Scientist: The target is an FHA domain-containing protein from Corallococcus: MESRSSSVHTGSLPRESVRDVLQSLRPGVKACFEKAAARYPGPQKVTVAFTLQGQGTSGFIEDEEIIDSSIPDPWFQACFVEVLHSATFSAPSGGTVRITYPFVYQPNPDAGT

The starting nanobody, numbered sequentially rather than by an antibody scheme, is: EVQLVESGGGVVQPGGSLRLSCAASGFTFSNYLMHWVRQAPGKGPEWVSSIFLNPDFTLYADSVKGRFTISRDNSKNTLYLQMNSLRPEDTALYYCARTGLGVGLMEGLPEDIDYSSQGTLVTVSS

The two are predicted to dock like this:
């Protein structure tokens, strides 16, 4: 078994470009958090990681994973991954780029109901 | 009412250090993600650092990583920013901010912030 890594992500994207695309995913990921809320009350976090590879002017996601989550349920993590696949990024310049990005969910602690 | 009051700014020489504080009141501080943001003269706001609830998970802008440390003391409702190895380009108005409700990004983007302090000026000059 060879364990030597040759993965080198030499590409780049402006940080704001990545952030803007991830911000557009908020409604979808919010739905994932809301489905989990009865079992996992309070603030939550999920860190996603993925590789962007360019094709023309567009970047597409490869090797996506949830690398840290306060909600361990596989259905929740699958929900998050599905939302990520709806994203369209700009093509990175100079190669591929590896993105790691934390999402947080801040429920209203004062919203009693 | 939500209040965020910062202090600790001033004039310091390059290579110096400052510690900023942000006193919070009017909300359950320990349940909110908190941020530091700065605005240099003639520029827009620039995110500096963010800190999660417990355990303290932190993020830093590349421009300050290794030099600045964000921290919080939930028993005192206070957020801190320790700034070391200061450079002239760190000169800015620094303010603290609370994350808004719903899904946000840890990086404390302007649209993710619902309350911010007025700011304390940090000037790094020889």
């Amino acid at each position: 078994m060879e364990s030597r890594s040759s993965s080198v992500h030499t590409g780049s994207l402006p940080r704001e470009s990545v952030r803007d695309v991830l911000q557009s995913l908020r409604p979808g990921v919010k739905a994932c958090f809301e489905k989990a809320a009865a079992r996992y009350p309070g603030p939550q976090k999920v860190t996603v990681a993925f590789t962007l590879q360019g094709q023309g002017t567009s970047g597409f996601i490869e090797d996506e994973e949830i690398i840290d989550s306060s909600i361990p349920d596989p259905w929740f993590q699958a929900c998050f991954v599905e939302v990520l696949h709806s994203a369209t990024f700009s093509a990175p310049s100079g190669g591929t780029v590896r993105i790691t990005y934390p999402f947080v969910y801040q429920p209203n602690p004062d919203a009693g109901t | 009412e939500v209040q965020l009051v910062e202090s600790g700014g001033g004039v310091v020489q390059p290579g110096g250090s400052l510690r900023l504080s942000c006193a919070a009141s009017g909300f359950t501080f320990s349940n909110y993600l908190m941020h530091w943001v700065r605005q240099a003269p003639g520029k827009g706001p620039e995110w500096v650092s963010s800190i999660f609830l417990n355990p303290d998970f932190t993020l830093y802008a590349d421009s300050v990583k290794g030099r600045f440390t964000i921290s919080r003391d939930n028993s005192k409702n206070t957020l801190y920013l320790q700034m070391n190895s200061l450079r002239p380009e760190d000169t800015a108005l620094y303010y603290c901010a609370r994350t808004g409700l719903g899904v946000g990004l840890m990086e404390g983007l302007p649209e993710d912030i619902d309350y911010s302090s007025q700011g304390t000026l940090v000037t790094v000059s020889s």

Colleague: All the structures and binding outcomes here are computed predictions, not measurements.

Scientist: The first step is V103->L. The binder's valine sits against target R26, V29, K30 and F33. Is the variant affinity-enhancing, affinity-reducing or neutral?

Colleague: Strongly affinity-reducing, as predicted. No reliable binding arrangement emerges. Leucine is also hydrophobic, but it reaches farther and branches differently, so it may overfill the space beside the target's helix.

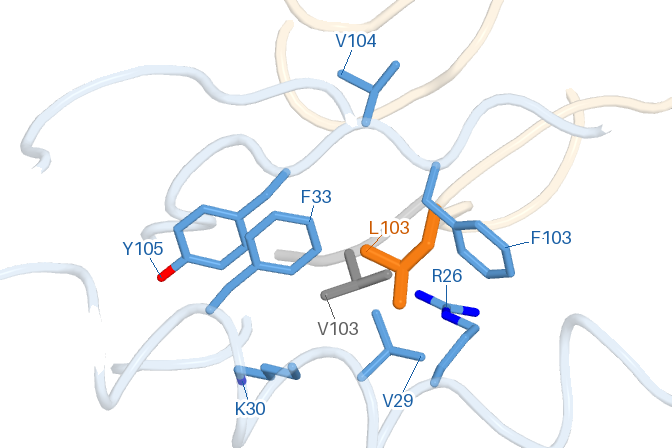
V103->L near target R26, V29, K30 and F33, with the old side chain gray, the new one orange and target residues blue. The close-ups each come from a single predicted structure, whose polar contacts are dashed; only those that persist from model to model count as bonds in the text.

Scientist: Consider L101->G, where the leucine touches target N108. Does it raise, lower or preserve binding?

Colleague: It lowers predicted binding, and the binder's placement becomes uncertain. Glycine has no side chain to offer that target loop, and it probably loosens the binder's backbone too.

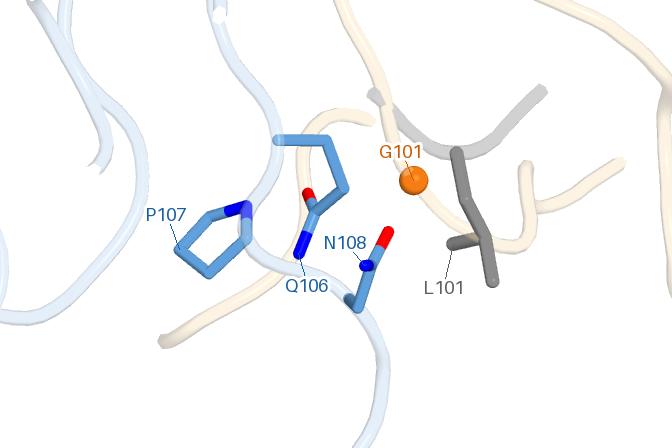
L101->G beside target Q106, P107 and N108.

Scientist: Binder G102 makes a backbone-to-backbone hydrogen bond with target Q106. Choose a label for G102->D: beneficial, detrimental or neutral.

Colleague: Detrimental in the prediction, with no dependable complex. Aspartate may crowd the paired backbones or resist a bend that glycine adopts easily.

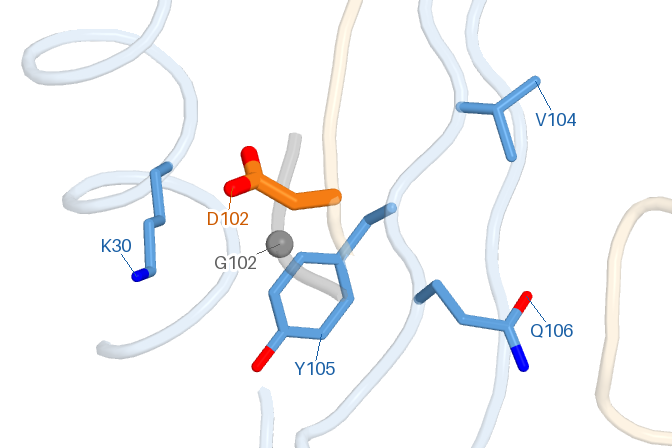
G102->D with target K30, Y105 and Q106.

Scientist: Binder F52 rests against target K45 and V104. If we swap in F52->G, does the binder hold on any differently?

Colleague: Yes, it is predicted to lose much of its hold, and its position is unresolved. Removing the ring likely leaves a gap over the target's strands.

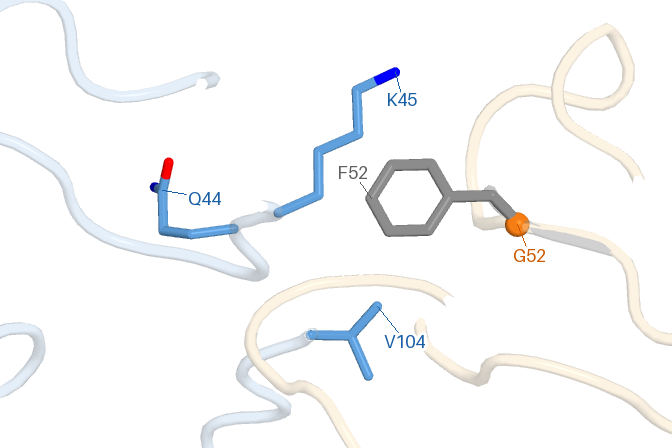
F52->G laid onto the earlier design's pose, near target Q44, K45 and V104.

Scientist: Binder L105 contacts target Q23, Y101 and F103. How would you classify the effect of L105->Y on affinity?

Colleague: As modelled, affinity-reducing. The variant has no trustworthy fit. Leucine lies between a target helix and strand, where a rigid ring with a polar tip may be hard to accommodate.

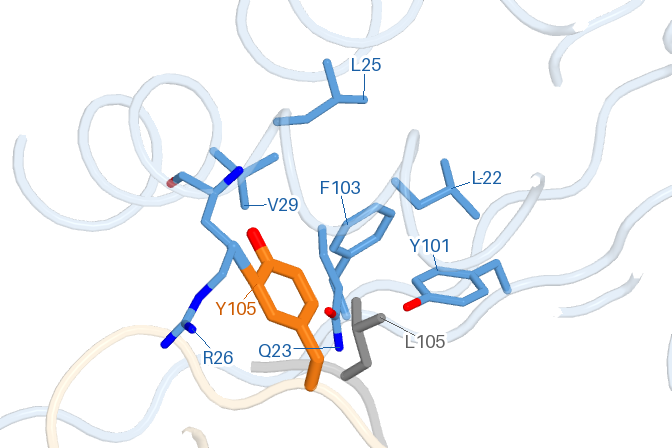
L105->Y among target L22, Q23, Y101 and F103.

Scientist: Take E107->R, where the glutamate forms a salt bridge with target R15. Does binding rise, fall or stay put?

Colleague: Predicted binding falls sharply, and no clear docking remains. The likely cause is charge reversal, which turns attraction to the target's arginine into repulsion.

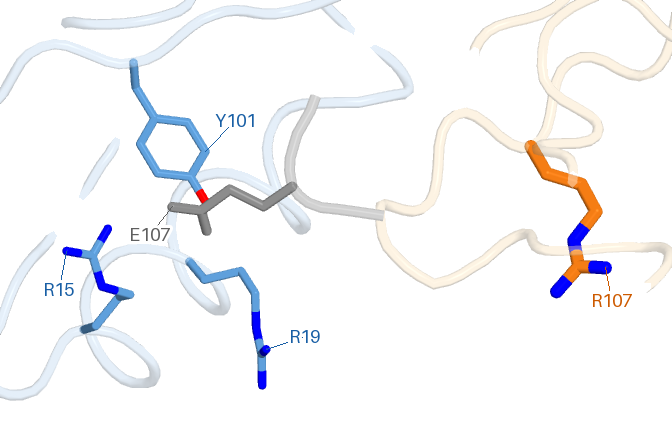
E107->R laid onto the earlier design's pose, near target R15, R19 and Y101.

Scientist: Binder D112 forms a salt bridge with target R26. Is D112->N beneficial, detrimental or neutral?

Colleague: Beneficial in the prediction, so this variant becomes the incumbent. The asparagine gives up the bridge and only grazes target V104. Elsewhere, binder L33 gains contact with target P43 and a backbone hydrogen bond to target Q106, while binder F52 trades target V104 for P43. The asparagine's own contact doesn't explain the gain; removing the charge may let the rest of the binder settle better.

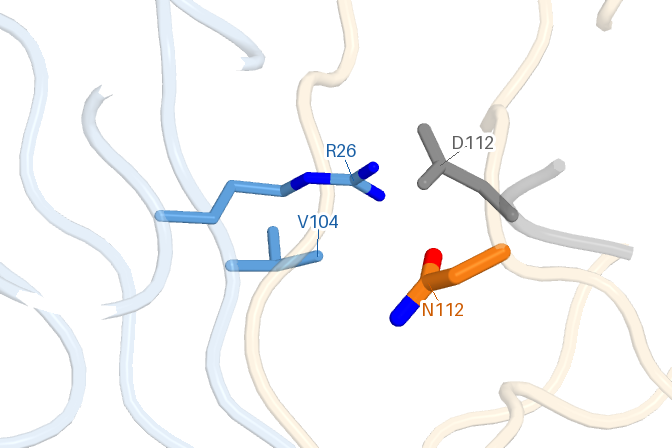
D112->N with target R26 and V104.

Scientist: With D112->N carried forward, binder L33 touches target P43 and V104 and has that bond to Q106. Does L33->Y change the hold?

Colleague: Yes, the computed hold weakens. Tyrosine still touches target V104 and hydrogen-bonds to the backbone of Q44, but drops the P43 and Q106 interactions. Binder F52 regains target V104, and binder V103 adds a backbone hydrogen bond to target R26. However, binder L59 and T99 lose their contacts with target K45 and Q106, and binder E107 loses its hydrogen bond to target Y101. The larger ring seems to shift the interface at a net cost.

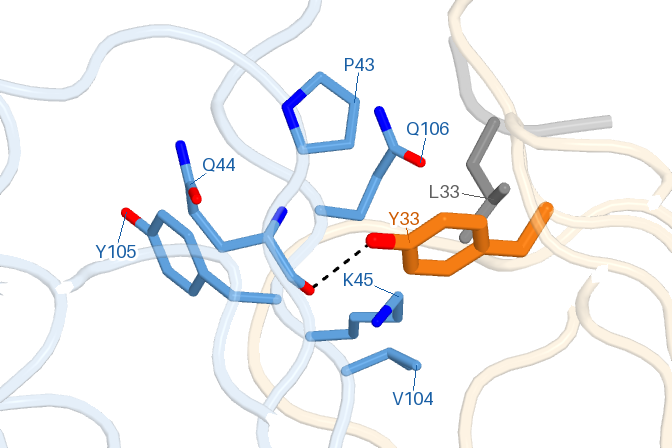
L33->Y near target P43, Q44, V104 and Q106.

Scientist: Binder T99 lies against target Q106. Is T99->L affinity-enhancing, affinity-reducing or neutral?

Colleague: Affinity-reducing, by prediction, although leucine keeps that contact. Binder F52, L105 and E107 pick up interactions with target V104, R26 and R19, respectively. Against that, binder L59 leaves target K45, binder V103 leaves target R26, and binder M106 loses its backbone pairing with target P102. Extra bulk may push the long binding loop out of alignment.

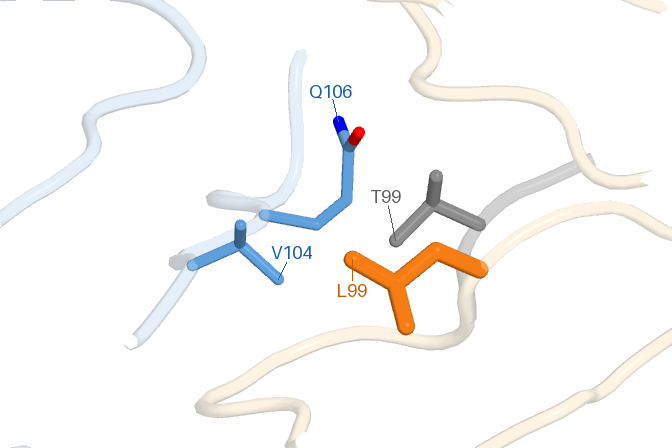
T99->L beside target V104 and Q106.

Scientist: Consider T99->H, replacing the same threonine next to target Q106. Does it raise, lower or preserve binding?

Colleague: It lowers modelled binding greatly, leaving no credible arrangement. Both a greasy and a polar replacement fare worse, which suggests that threonine's compact shape is what matters.

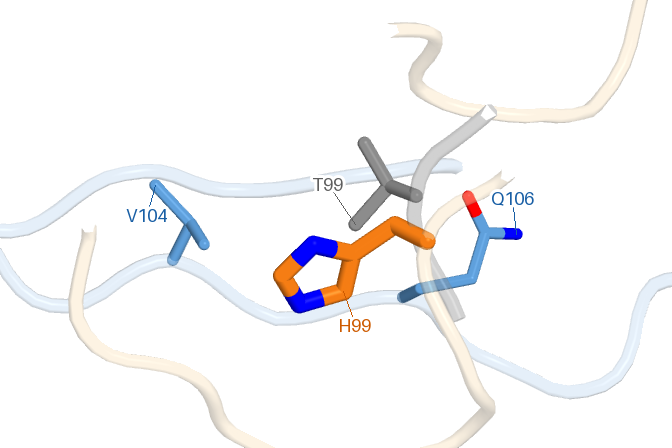
T99->H beside target V104 and Q106.

Scientist: Back at binder G102, whose backbone pairs with target Q106, which label fits G102->F?

Colleague: Severely detrimental, the prediction says. The binder can't be placed reliably. A phenyl ring probably has no room where the chains approach so closely.

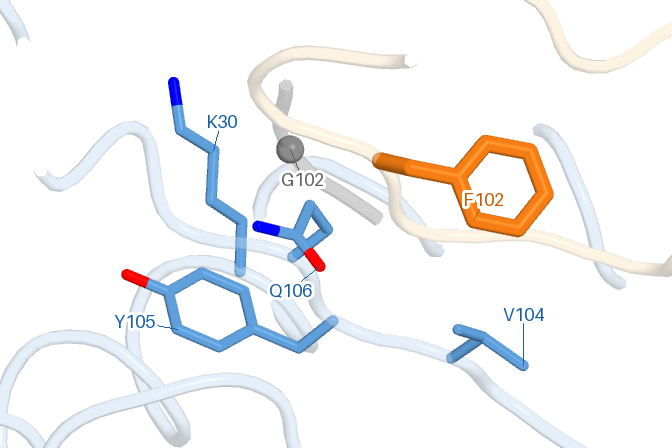
G102->F near target K30, Y105 and Q106.

Scientist: And if we swap in G102->L at that same backbone contact, does the hold differ?

Colleague: Yes, it is expected to be far weaker, with no settled complex. Charged, aromatic and aliphatic replacements all lose here, pointing to a need for glycine's small size or backbone freedom.

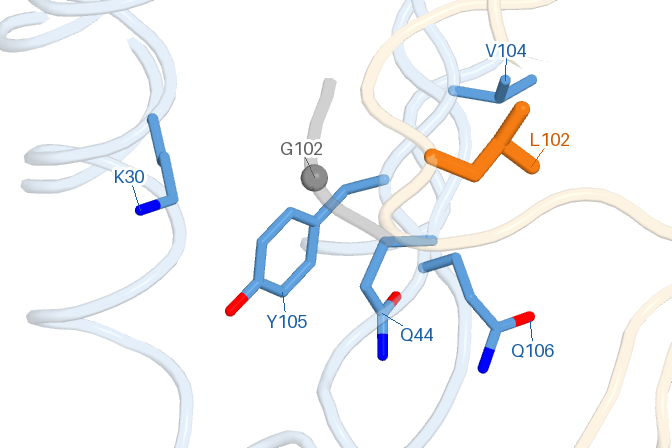
G102->L laid onto the earlier design's pose, near target K30, Y105 and Q106.

Scientist: In the incumbent, binder V103 nestles among target R26, V29, K30, F33 and Y105. How do you classify V103->M?

Colleague: Strongly affinity-reducing, as computed, and the binding geometry is uncertain. Methionine is flexible, but like leucine it is longer than valine. The pocket appears to select for size as well as hydrophobicity.

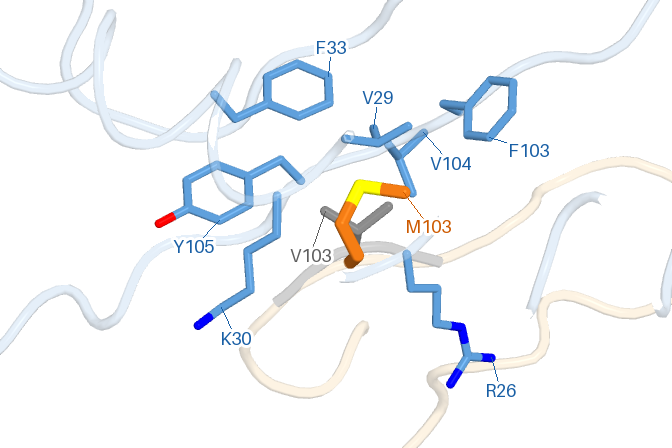
V103->M among target R26, V29, K30, F33 and Y105.

Scientist: Binder F52 now lies along target P43, Q44 and K45. Does F52->Y raise, lower or preserve binding?

Colleague: It lowers predicted binding. Tyrosine keeps target P43 and Q44 and hydrogen-bonds to the P43 backbone, while binder V103 and E107 gain backbone hydrogen bonds to target R26 and R19. But target K45 loses contact with both this ring and binder L59, and binder E107 loses its hydrogen bond to target Y101. Accommodating the hydroxyl may cost more than the new bonds repay.

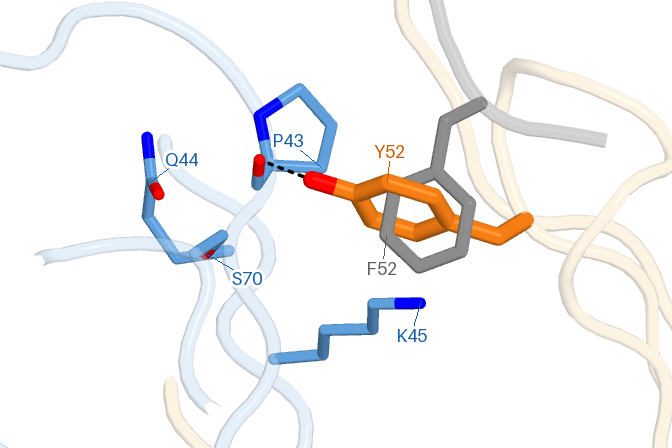
F52->Y with target P43, Q44, K45 and S70.

Scientist: Binder L53 touches target P43. Is L53->F beneficial, detrimental or neutral?

Colleague: Detrimental, as modelled. There is no dependable structure to read contacts from, but the broader ring may fit poorly against this target loop.

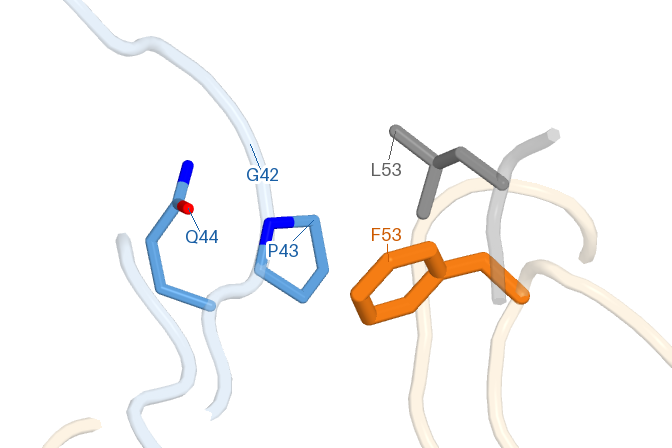
L53->F beside target G42, P43 and Q44.

Scientist: Binder L105 now sits against target R19, L22, Q23 and F103. With L105->H, does the binder hold on differently?

Colleague: Yes, its predicted hold is much poorer, and no convincing fit appears. Histidine, like tyrosine, brings a flat ring and polar atoms to a patch that seems to prefer an aliphatic side chain.

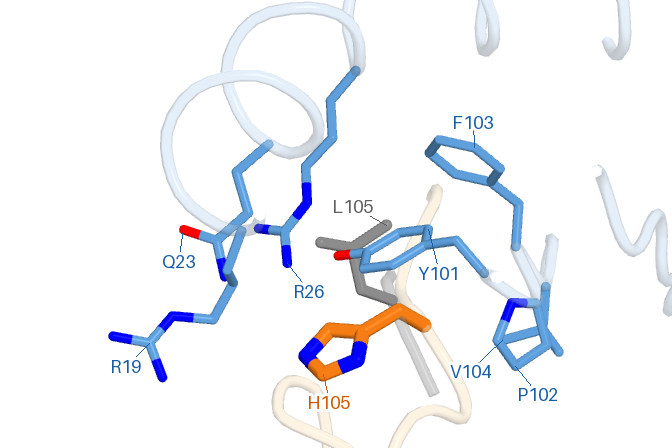
L105->H near target R19, Q23, Y101 and F103.

Scientist: The backbone of binder G104 hydrogen-bonds to that of target V104. How would you classify G104->M?

Colleague: Strongly affinity-reducing in the prediction, with the binder's location left in doubt. An added side chain probably runs into the target and prevents the backbones from pairing.

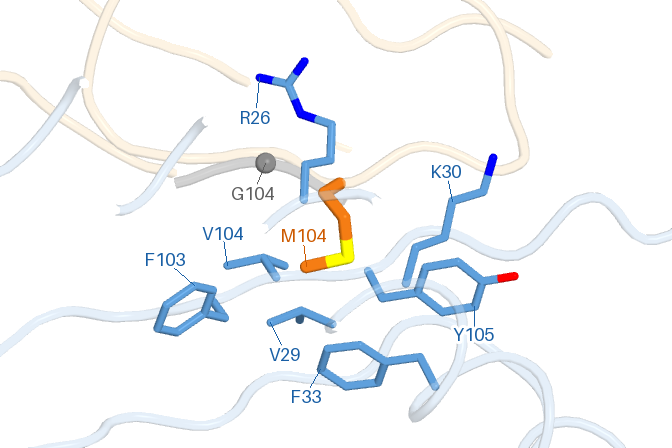
G104->M with target R26, F103, V104 and Y105.

Scientist: Consider L33->W, at the leucine that meets target P43, V104 and Q106. Which way does binding go, if it moves?

Colleague: Computed binding drops steeply, and no well-defined complex results. Tryptophan is larger than tyrosine and fares worse, consistent with limited room here.

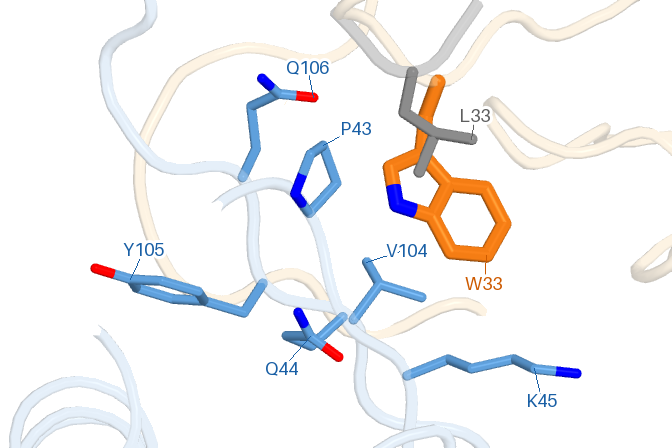
L33->W near target P43, Q44, V104 and Q106.

Scientist: Binder N31 has a backbone hydrogen bond to target Q106 and touches target P109. Choose a label for N31->P: beneficial, detrimental or neutral.

Colleague: Highly beneficial, by prediction, and it becomes the incumbent. Proline keeps both interactions, and binder F57 gains contact with target S70. That small change hardly explains so large a gain. Proline restricts the backbone, so it may hold this loop in a shape suited to the target.

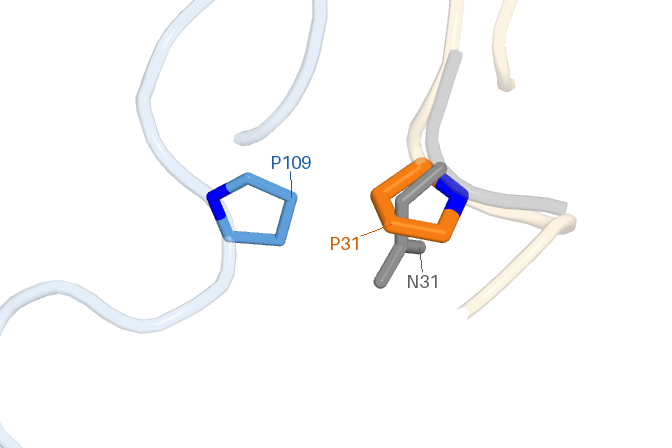
N31->P beside target P109.

Scientist: Which design is best overall?

Colleague: The one carrying D112->N and N31->P, whose predicted binding is far better than the start's and whose interface is modelled with confidence: EVQLVESGGGVVQPGGSLRLSCAASGFTFSPYLMHWVRQAPGKGPEWVSSIFLNPDFTLYADSVKGRFTISRDNSKNTLYLQMNSLRPEDTALYYCARTGLGVGLMEGLPENIDYSSQGTLVTVSS

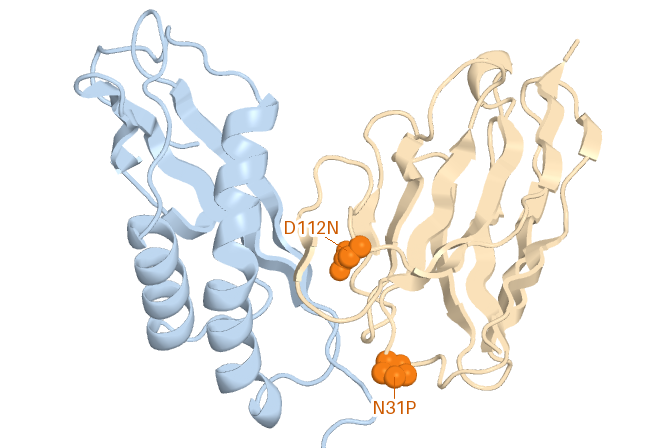
The whole final complex, with the target pale blue, the binder pale orange and the side chains from N31->P and D112->N as orange spheres.

Scientist: What does this target want from a binder?

Colleague: The predictions favor a loop that pairs its backbone with the target's, through binder G102, G104 and M106 against target Q106, V104 and P102. Keep both glycines. Alongside them, compact binder V103 and aliphatic L105 fill the spaces between the target's helix and strand, and acidic binder E107 faces target R15.

Around that core, the favored binder has a small threonine at 99, leucines at 33, 53 and 101, phenylalanine at 52 and proline at 31. Neutral asparagine is preferred to aspartate at 112, and target R26 still has a salt bridge in the final design, with binder E111.

The predictions argue against enlarging these closely fitted side chains, cutting binder F52 or L101 down to glycine, or putting positive charge opposite target R15. They also caution against trading established packing for an extra hydrogen bond.